# Fitting a nanobody to Glutathione S-transferase Mu 2

A surface that mixes charged and oily side chains sets a binder two tasks at once: it must cover the nonpolar patches, and it must compensate any charged group that it strips of water. Our site on Glutathione S-transferase Mu 2 is such a surface, formed largely of loops and helices. All structures and binding effects here are computed, so experiments might show something different.

The target sequence is: MPMTLGYWNIRGLAHSIRLLLEYTDSSYEEKKYTMGDAPDYDRSQWLNEKFKLGLDFPNLPYLIDGTHKITQSNAILRYIARKHNLCGESEKEQIREDILENQFMDSRMQLAKLCYDPDFEKLKPEYLQALPEMLKLYSQFLGKQPWFLGDKITFVDFIAYDVLERNQVFEPSCLDAFPNLKDFISRFEGLEKISAYMKSSRFLPRPVFTKMAVWGNK

The starting nanobody is: EVQLVESGGGVVQPGRSLRLSCAASGFDQSGIFLSWVRQAPGKGLEWIGDINHAGGRFYNPSLKSLVTISRDDSTNTLYLQMNSLRAEDTAIYYCAKDDIGFTSDDDLWGKGTLVTVSS

Computed backbone of the complex, before any changes:
Amino acid sequence: MPMTLGYWNIRGLAHSIRLLLEYTDSSYEEKKYTMGDAPDYDRSQWLNEKFKLGLDFPNLPYLIDGTHKITQSNAILRYIARKHNLCGESEKEQIREDILENQFMDSRMQLAKLCYDPDFEKLKPEYLQALPEMLKLYSQFLGKQPWFLGDKITFVDFIAYDVLERNQVFEPSCLDAFPNLKDFISRFEGLEKISAYMKSSRFLPRPVFTKMAVWGNK
Amino acid sequence: EVQLVESGGGVVQPGRSLRLSCAASGFDQSGIFLSWVRQAPGKGLEWIGDINHAGGRFYNPSLKSLVTISRDDSTNTLYLQMNSLRAEDTAIYYCAKDDIGFTSDDDLWGKGTLVTVSS
Repeated sequence: MPMTLGYWNIRGLAHSIRLLLEYTDSSYEEKKYTMGDAPDYDRSQWLNEKFKLGLDFPNLPYLIDGTHKITQSNAILRYIARKHNLCGESEKEQIREDILENQFMDSRMQLAKLCYDPDFEKLKPEYLQALPEMLKLYSQFLGKQPWFLGDKITFVDFIAYDVLERNQVFEPSCLDAFPNLKDFISRFEGLEKISAYMKSSRFLPRPVFTKMAVWGNK
Repeated sequence: EVQLVESGGGVVQPGRSLRLSCAASGFDQSGIFLSWVRQAPGKGLEWIGDINHAGGRFYNPSLKSLVTISRDDSTNTLYLQMNSLRAEDTAIYYCAKDDIGFTSDDDLWGKGTLVTVSS
């Protein structure tokens, strides 16, 4: 039986999950929910199902795999990664894994907070001023390694790709000062399974956010 | 401190109407959905409907003809009007707040108010 990934018909929190599912050749299908247009933003497609799926903490995204019903995007990523040996193995790798999983979520939320704020244009300069320092720390953390935990790709690299690449979509020049991060993006996109997915009709890089966002809603 | 307090529950005869209230405090209304959800004895949660910050109202299709949601912005109070109540409408009724997140929200729930429909 294929797994079911449930989410809005957007990139959002599902991008890294979709990339990981495709990389691992996982059998999955998607339940995609559509949000209605402004000003009402009708959520009823999701809300009518939200409490009927048997989720312990009903939310999007969710992954259903037989009896396993999983919410939280990072938990979904770890679930898939454990099945395919894409987790950190040593204590050092696991510490780095835990740090990066949480740090990239913080970065993801910083961009989202800006893009959903009605004062987007007023706040954007502050975000752009802070962005180089955030990227510098990721650049230092990656160092000369091909992947964030070392020589082996892990699920954290899927999170990293999504967060770094969406910031590049937001500000195209943001990685110019960080050649190793640009190389990481190219290396990730050069993976055979990823390149194939990106050429397929299943690839959904846009919109980044829901219709309620000020930026990235198209 | 965010708080949601439901009231107006009780024992009511079949066929009658009932209006539930949810007093909301401690948060900015901008970008917020307020919802009604119920749980019948031995059953799962059932979404009734929501109202957004612009006054748009959306309902569970199976309940749409039986309920009306409204909001009084001056008192920050959410209402659920239920008509022609039946025994299967016996449930704990919760109001819930959904934050505007980019793709997923943490729900905040009231303690619920019990409605018993019985002769």

Residues are numbered sequentially along each chain, without an antibody numbering scheme. Each round makes one substitution in the template, meaning the best design so far. CDR1, CDR2 and CDR3 are the nanobody's variable loops.

## F33L

Binder F33, in CDR1, rests against target Y41, R43 and M212. Is there any binding penalty from F33L?

Yes, a penalty is predicted, and F33 stays. The variant yields no reliable bound structure, so its contacts cannot tell us why. Leucine may be a poor stand-in for a broad aromatic ring.

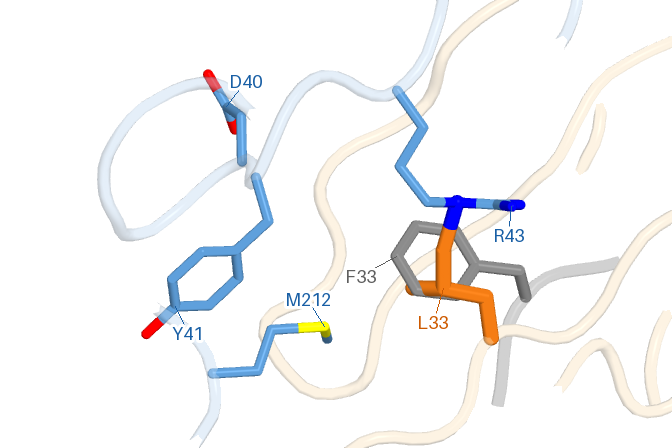
F33L, with the old side chain in gray, the new one in orange, and target D40, Y41, R43 and M212 in blue. Throughout, dashed lines are the polar contacts of just the one model drawn; the text goes by what most predictions agree on, which may be fewer bonds.

## D105S

In CDR3, binder D105 hydrogen-bonds through its backbone to target N59. Is binding better after D105S, or not?

It is no better: the prediction is about the same, and the template keeps D105. Serine only grazes N59, while binder D98 gains a salt bridge to target K50. The gain may offset the loss.

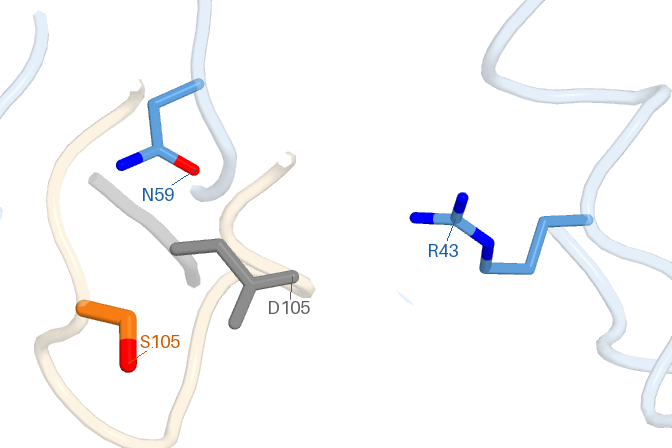
D105S beside target R43 and N59.

## T103E

Binder T103, also in CDR3, lightly brushes target W8, L13 and L60. Does T103E leave affinity intact?

Predicted affinity actually rises sharply, and T103E enters the template. Glutamate lies against target G12, L13, R108 and F209, forms a salt bridge with R166, and makes a backbone hydrogen bond to Y7. Its binder neighbour F102 gives up target L13, R108 and F209 and picks up K113. An acidic side chain probably suits this pocket because arginines border it.

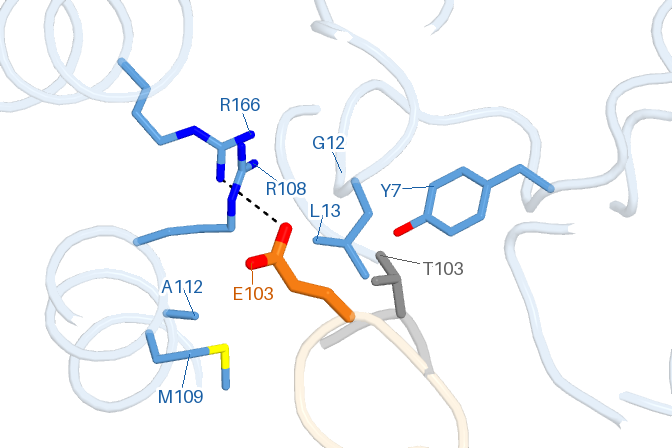
T103E among target Y7, G12, L13, R108 and R166.

## F58V

In CDR2, the ring of binder F58 leans on target D40 and D42. Does F58V carry a binding penalty?

No, it brings a predicted bonus, and the template adopts it. Valine keeps only the D42 contact, while binder W47 parts from target F51 and binder A54 from target P39. These losses do not explain the gain, though a compact side chain may sit more easily beside the aspartates.

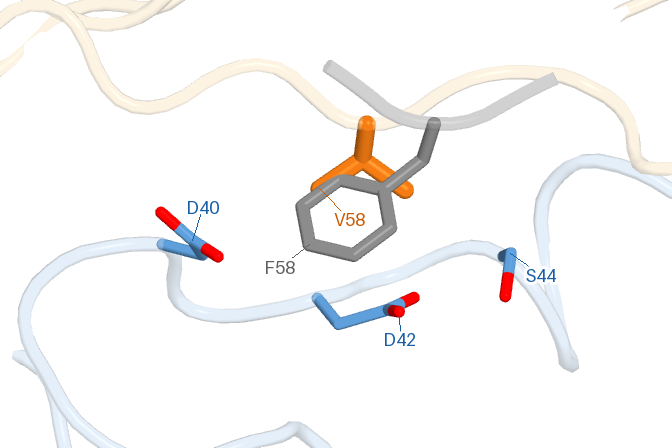
F58V next to target D40, D42 and S44.

## G56K

Binder G56, in CDR2, hardly reaches target D40. Is binding better after G56K, or not?

It is predicted to be far worse, so glycine stays. Lysine does meet D40 and forms a salt bridge with it, while binder W47 trades target S44 for F51. The loop may need glycine's small size or backbone freedom more than it needs a charge pair.

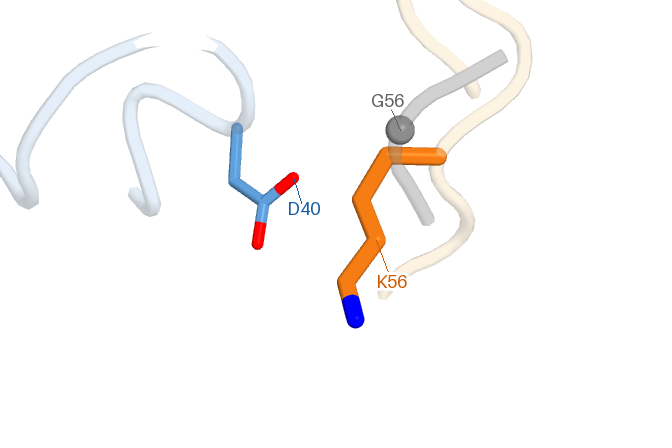
G56K with target D40.

## A54L

Binder A54, in CDR2, has no consistent contact with the target in the current template. Does affinity survive A54L?

It does, and is even predicted to increase, so A54L joins T103E and F58V in the template. Leucine reaches target P39. Proline's ring offers a nonpolar surface, and covering it with a longer hydrophobic side chain is the likely benefit.

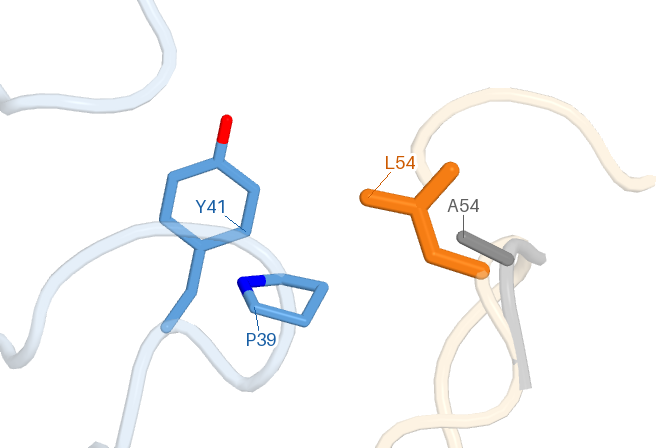
A54L near target P39 and Y41.

## D105P

In this template, binder D105 hydrogen-bonds to target W46 and forms a salt bridge with K50, alongside its backbone bond to N59. Is there a binding cost to D105P?

Yes, computed binding weakens, and D105 remains. Proline merely skims N59, binder F102 loses target K113, and binder E103 loses its bond to target Y7. Since serine was tolerated in the starting design, proline's rigid backbone and missing amide hydrogen are likelier culprits than the lost charge alone.

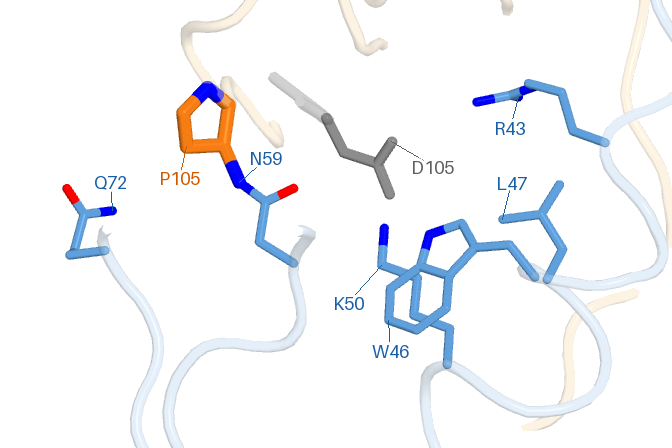
D105P with target W46, K50 and N59.

## S35P

Binder S35, in CDR1, makes only glancing contact with target R43. Does S35P improve binding, or not?

It does not. Predicted binding is worse, and the template is unchanged. Proline finds no lasting partner, although binder F33 gains contact with target Y41. The contacts leave the decline unexplained, but proline may strain the backbone that supports the loop.

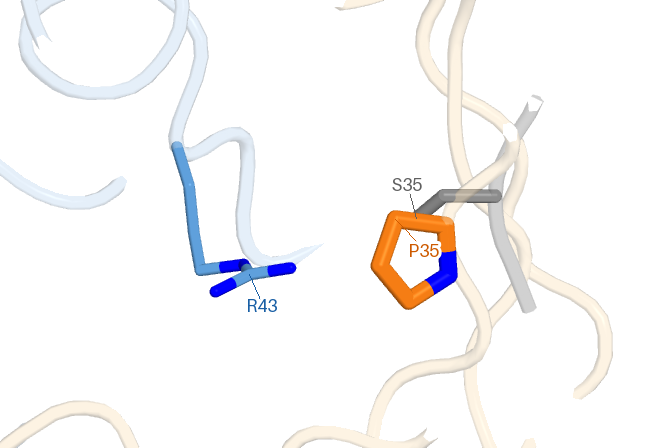
S35P beside target R43.

## F33V

Binder F33 now lies against target R43 and M212. Does F33V leave affinity intact?

No, modelled affinity drops steeply, and F33 is retained. Valine touches R43 but misses M212. Binder E103 and D105 lose their hydrogen bonds to target Y7 and W46 respectively, though binder D98 gains a salt bridge to target K50. Taken with the leucine result, this suggests that the position needs the ring's reach and flat face.

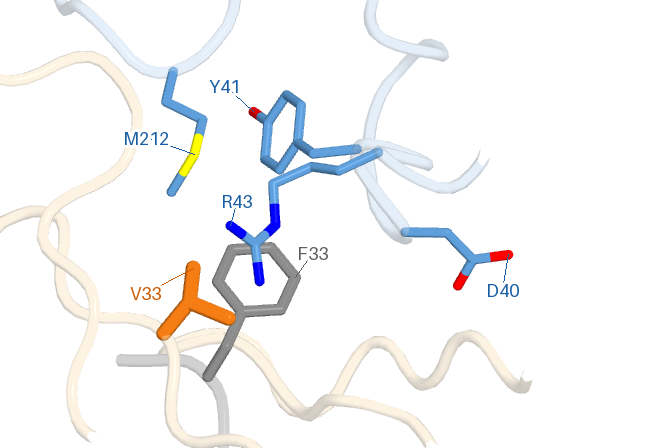
F33V among target D40, Y41, R43 and M212.

## S104G

Binder S104, in CDR3, sits in faint contact with target L13, N59 and L60. Is there any penalty from S104G?

None is predicted, and no bonus either, so serine stays. Glycine keeps the same light contacts, which suggests that the hydroxyl adds little. Binder E103 loses its backbone bond to target Y7 without evident cost.

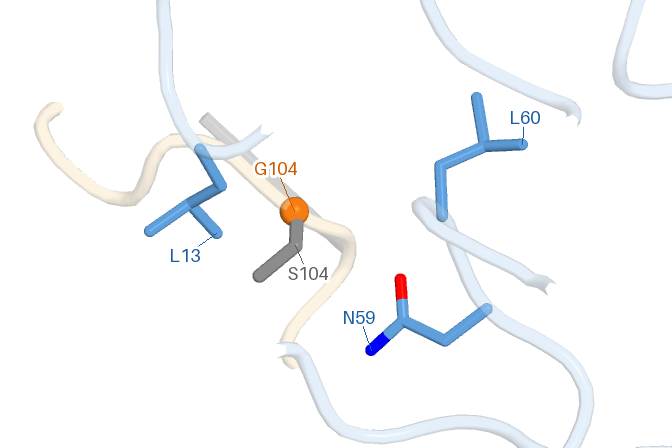
S104G near target L13, N59 and L60.

## E103D

Binder E103 currently contacts target G12, L13 and F209 and bonds through its backbone to Y7, with R108 now its salt-bridge partner. Is binding better after E103D, or not?

Computed binding is essentially unchanged, and the template keeps glutamate. Aspartate retains Y7 and L13, loses the other contacts, and adds a hydrogen bond to target Y116. Negative charge in this pocket may matter more than any particular salt bridge.

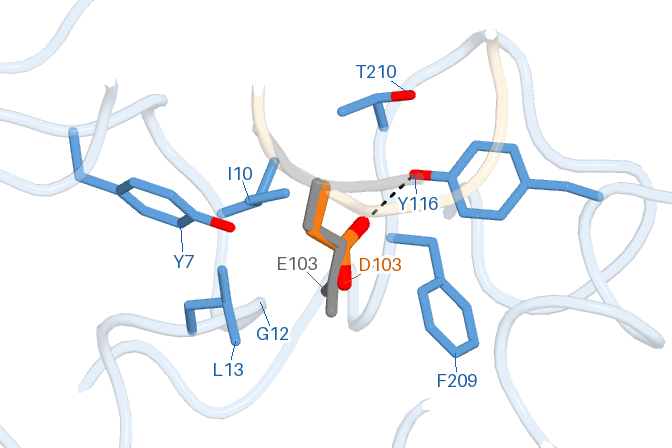
E103D among target Y7, G12, L13, Y116 and F209.

## G56L

Binder G56 now just brushes target P39 and D40. Does affinity hold up under G56L?

No, predicted affinity falls a long way, and G56 remains. Leucine presses against both residues, and binder W47 regains target F51, so the contacts alone do not account for the fall. With a charged and a nonpolar replacement both faring badly, the loop probably depends on glycine itself.

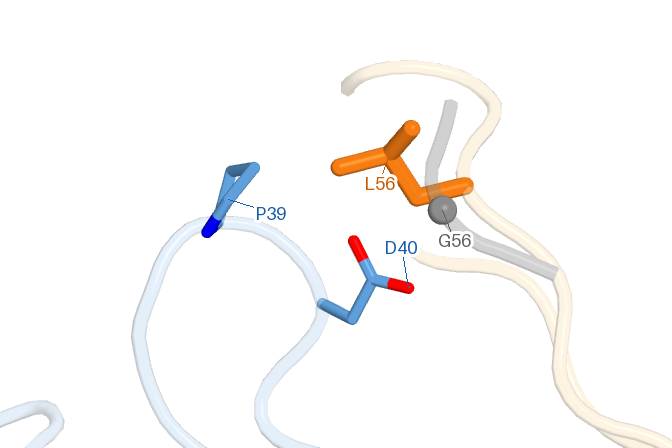
G56L beside target P39 and D40.

## E103H

Binder E103 pairs with target R108 and also engages Y7, G12, L13 and F209. Does E103H bring a binding penalty?

Yes, the prediction shows one, and glutamate stays. Histidine keeps only L13, and binder F102 loses target K113. A mostly neutral ring presumably cannot replace an acid's attraction to the nearby arginines.

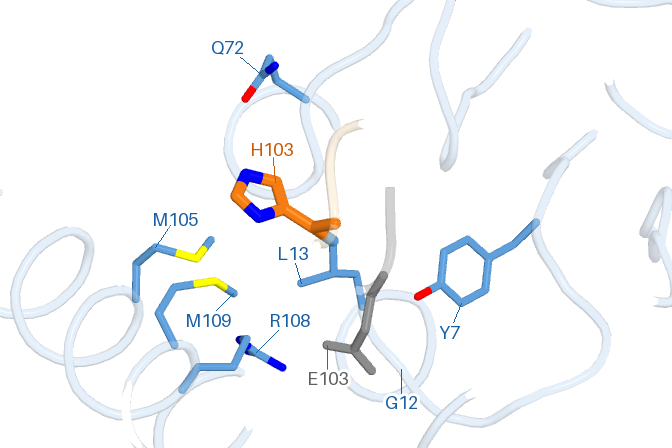
E103H with target Y7, G12, L13 and R108.

## V58K

Binder V58 rests on target D42. Is binding stronger after V58K, or not?

It is predicted to be much weaker, so valine is kept. Lysine contacts target D40 and D42 and forms a salt bridge with D40, while binder W47 loses target N48. Valine has now outperformed both phenylalanine and lysine, which points to a preference for compactness. An exposed salt bridge may also barely repay the cost of displacing water.

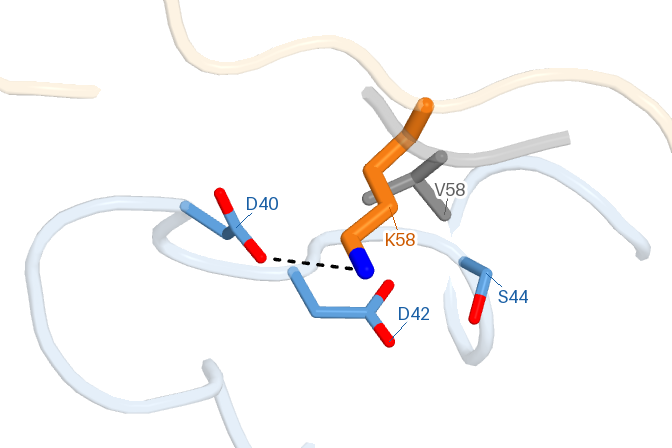
V58K next to target D40, D42 and S44.

## N52S

In CDR2, binder N52 hydrogen-bonds to the backbone of target P39 and D40. Does N52S leave affinity intact?

Yes, predicted affinity is about level, and without a gain the template keeps N52. Serine bonds only to P39, but binder F33 and L54 gain contact with target Y41, and binder V58 with target D40. Closer packing may make up for the missing bond.

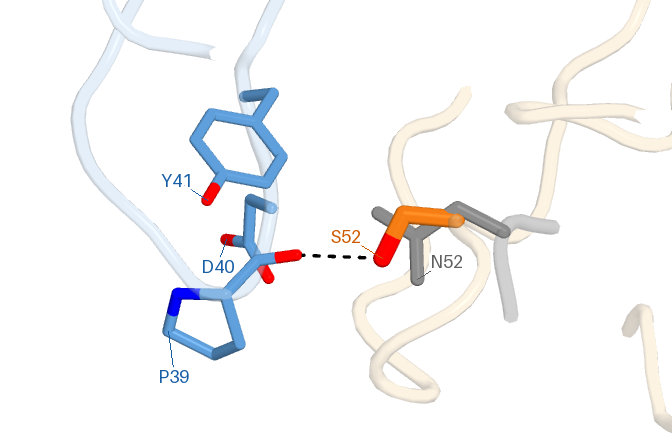
N52S near target P39, D40 and Y41.

## E103I

Binder E103 still sits by target Y7, G12, L13 and F209, its charge matched by R108. Is there a price for E103I?

Yes, a large predicted loss of binding, and E103 remains. Isoleucine leaves those partners for target K113. Binder F102 loses K113, and binder D105 loses its bonds to target W46 and K50, although binder I100 gains target Y116. A branched, uncharged side chain appears to fit the pocket poorly and to displace much of CDR3.

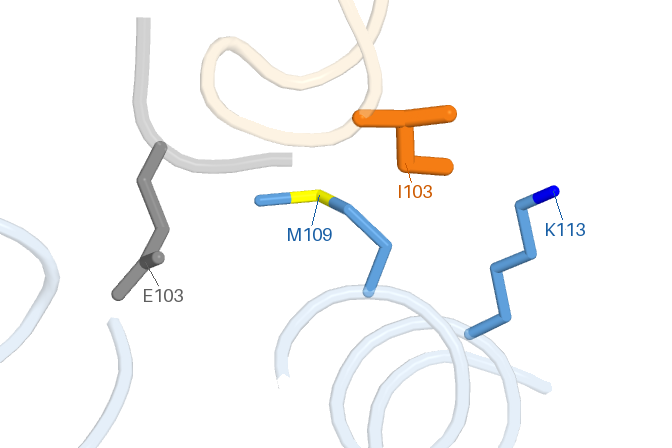
E103I with target M109 and K113, the old binder laid onto the new pose.

## D98W

Binder D98, in CDR3, forms a salt bridge with target R43. Is binding better after D98W, or not?

No, modelled binding is worse, and aspartate stays. Tryptophan lies against R43, but the charge pair is gone. Aromatic rings can interact well with arginine, yet here the carboxylate seems to be worth more.

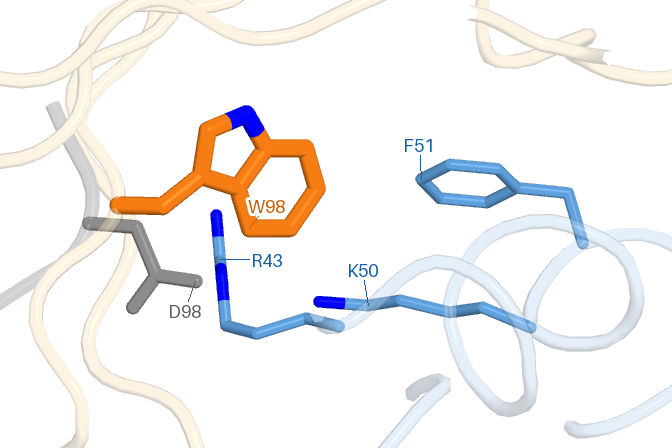
D98W beside target R43, K50 and F51.

## S35K

Binder S35 only skirts target R43. Does S35K preserve affinity?

No, predicted affinity drops, and the template keeps serine. The new lysine comes close to target K50, so repulsion between positive charges is a likely cause. Together with the proline result, this suggests that a small, neutral residue with an ordinary backbone fits best.

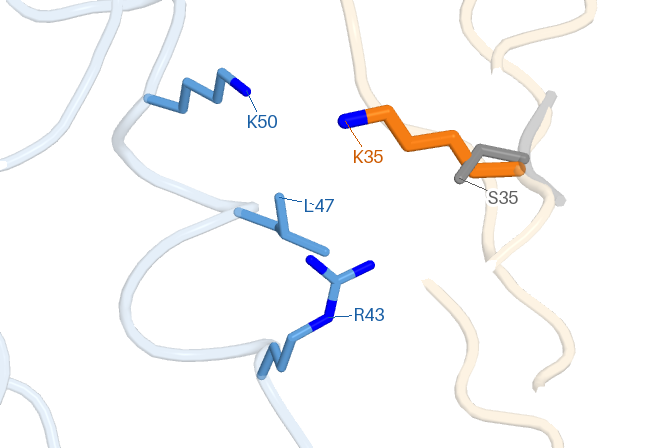
S35K near target R43, L47 and K50.

## What this target wants

The best design is A54L/F58V/T103E, which is predicted to bind far better than the starting nanobody and has a confidently modelled interface.

Its sequence is: EVQLVESGGGVVQPGRSLRLSCAASGFDQSGIFLSWVRQAPGKGLEWIGDINHLGGRVYNPSLKSLVTISRDDSTNTLYLQMNSLRAEDTAIYYCAKDDIGFESDDDLWGKGTLVTVSS

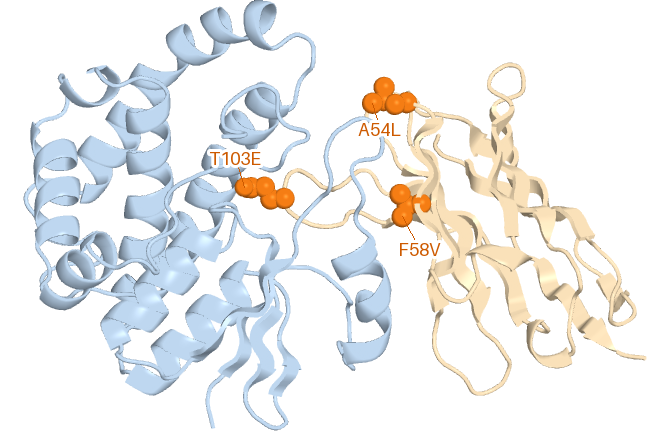
The whole final complex, with the target in pale blue, the binder in pale orange, and the side chains changed by A54L/F58V/T103E as orange spheres.

The predictions favor an acid at binder position 103, facing the pocket by target L13 and R108, with glutamate and aspartate doing about equally well. Other binder acids meet positive charge too: D50 and D98 pair with target R43, and D105 and D107 with target K50, although D50 and D107 were never varied.

For packing, the predictions favor phenylalanine at binder position 33 against target R43 and M212, leucine at 54 over target P39, and compact valine at 58 beside target D42. Binder I100 and F102, with framework residues L45, W47 and W109, supply further contacts that these rounds leave untested. Serine is tolerated at binder position 52 and glycine at 104.

In the binder, the predictions argue against proline at 35 or 105, lysine at 35 or 58, tryptophan at 98, smaller aliphatic residues at 33, uncharged residues at 103, and bulky replacements for G56. They favor a new contact only where the position can accommodate the side chain: lysine at either 56 or 58 forms a salt bridge with target D40, yet is expected to weaken binding greatly.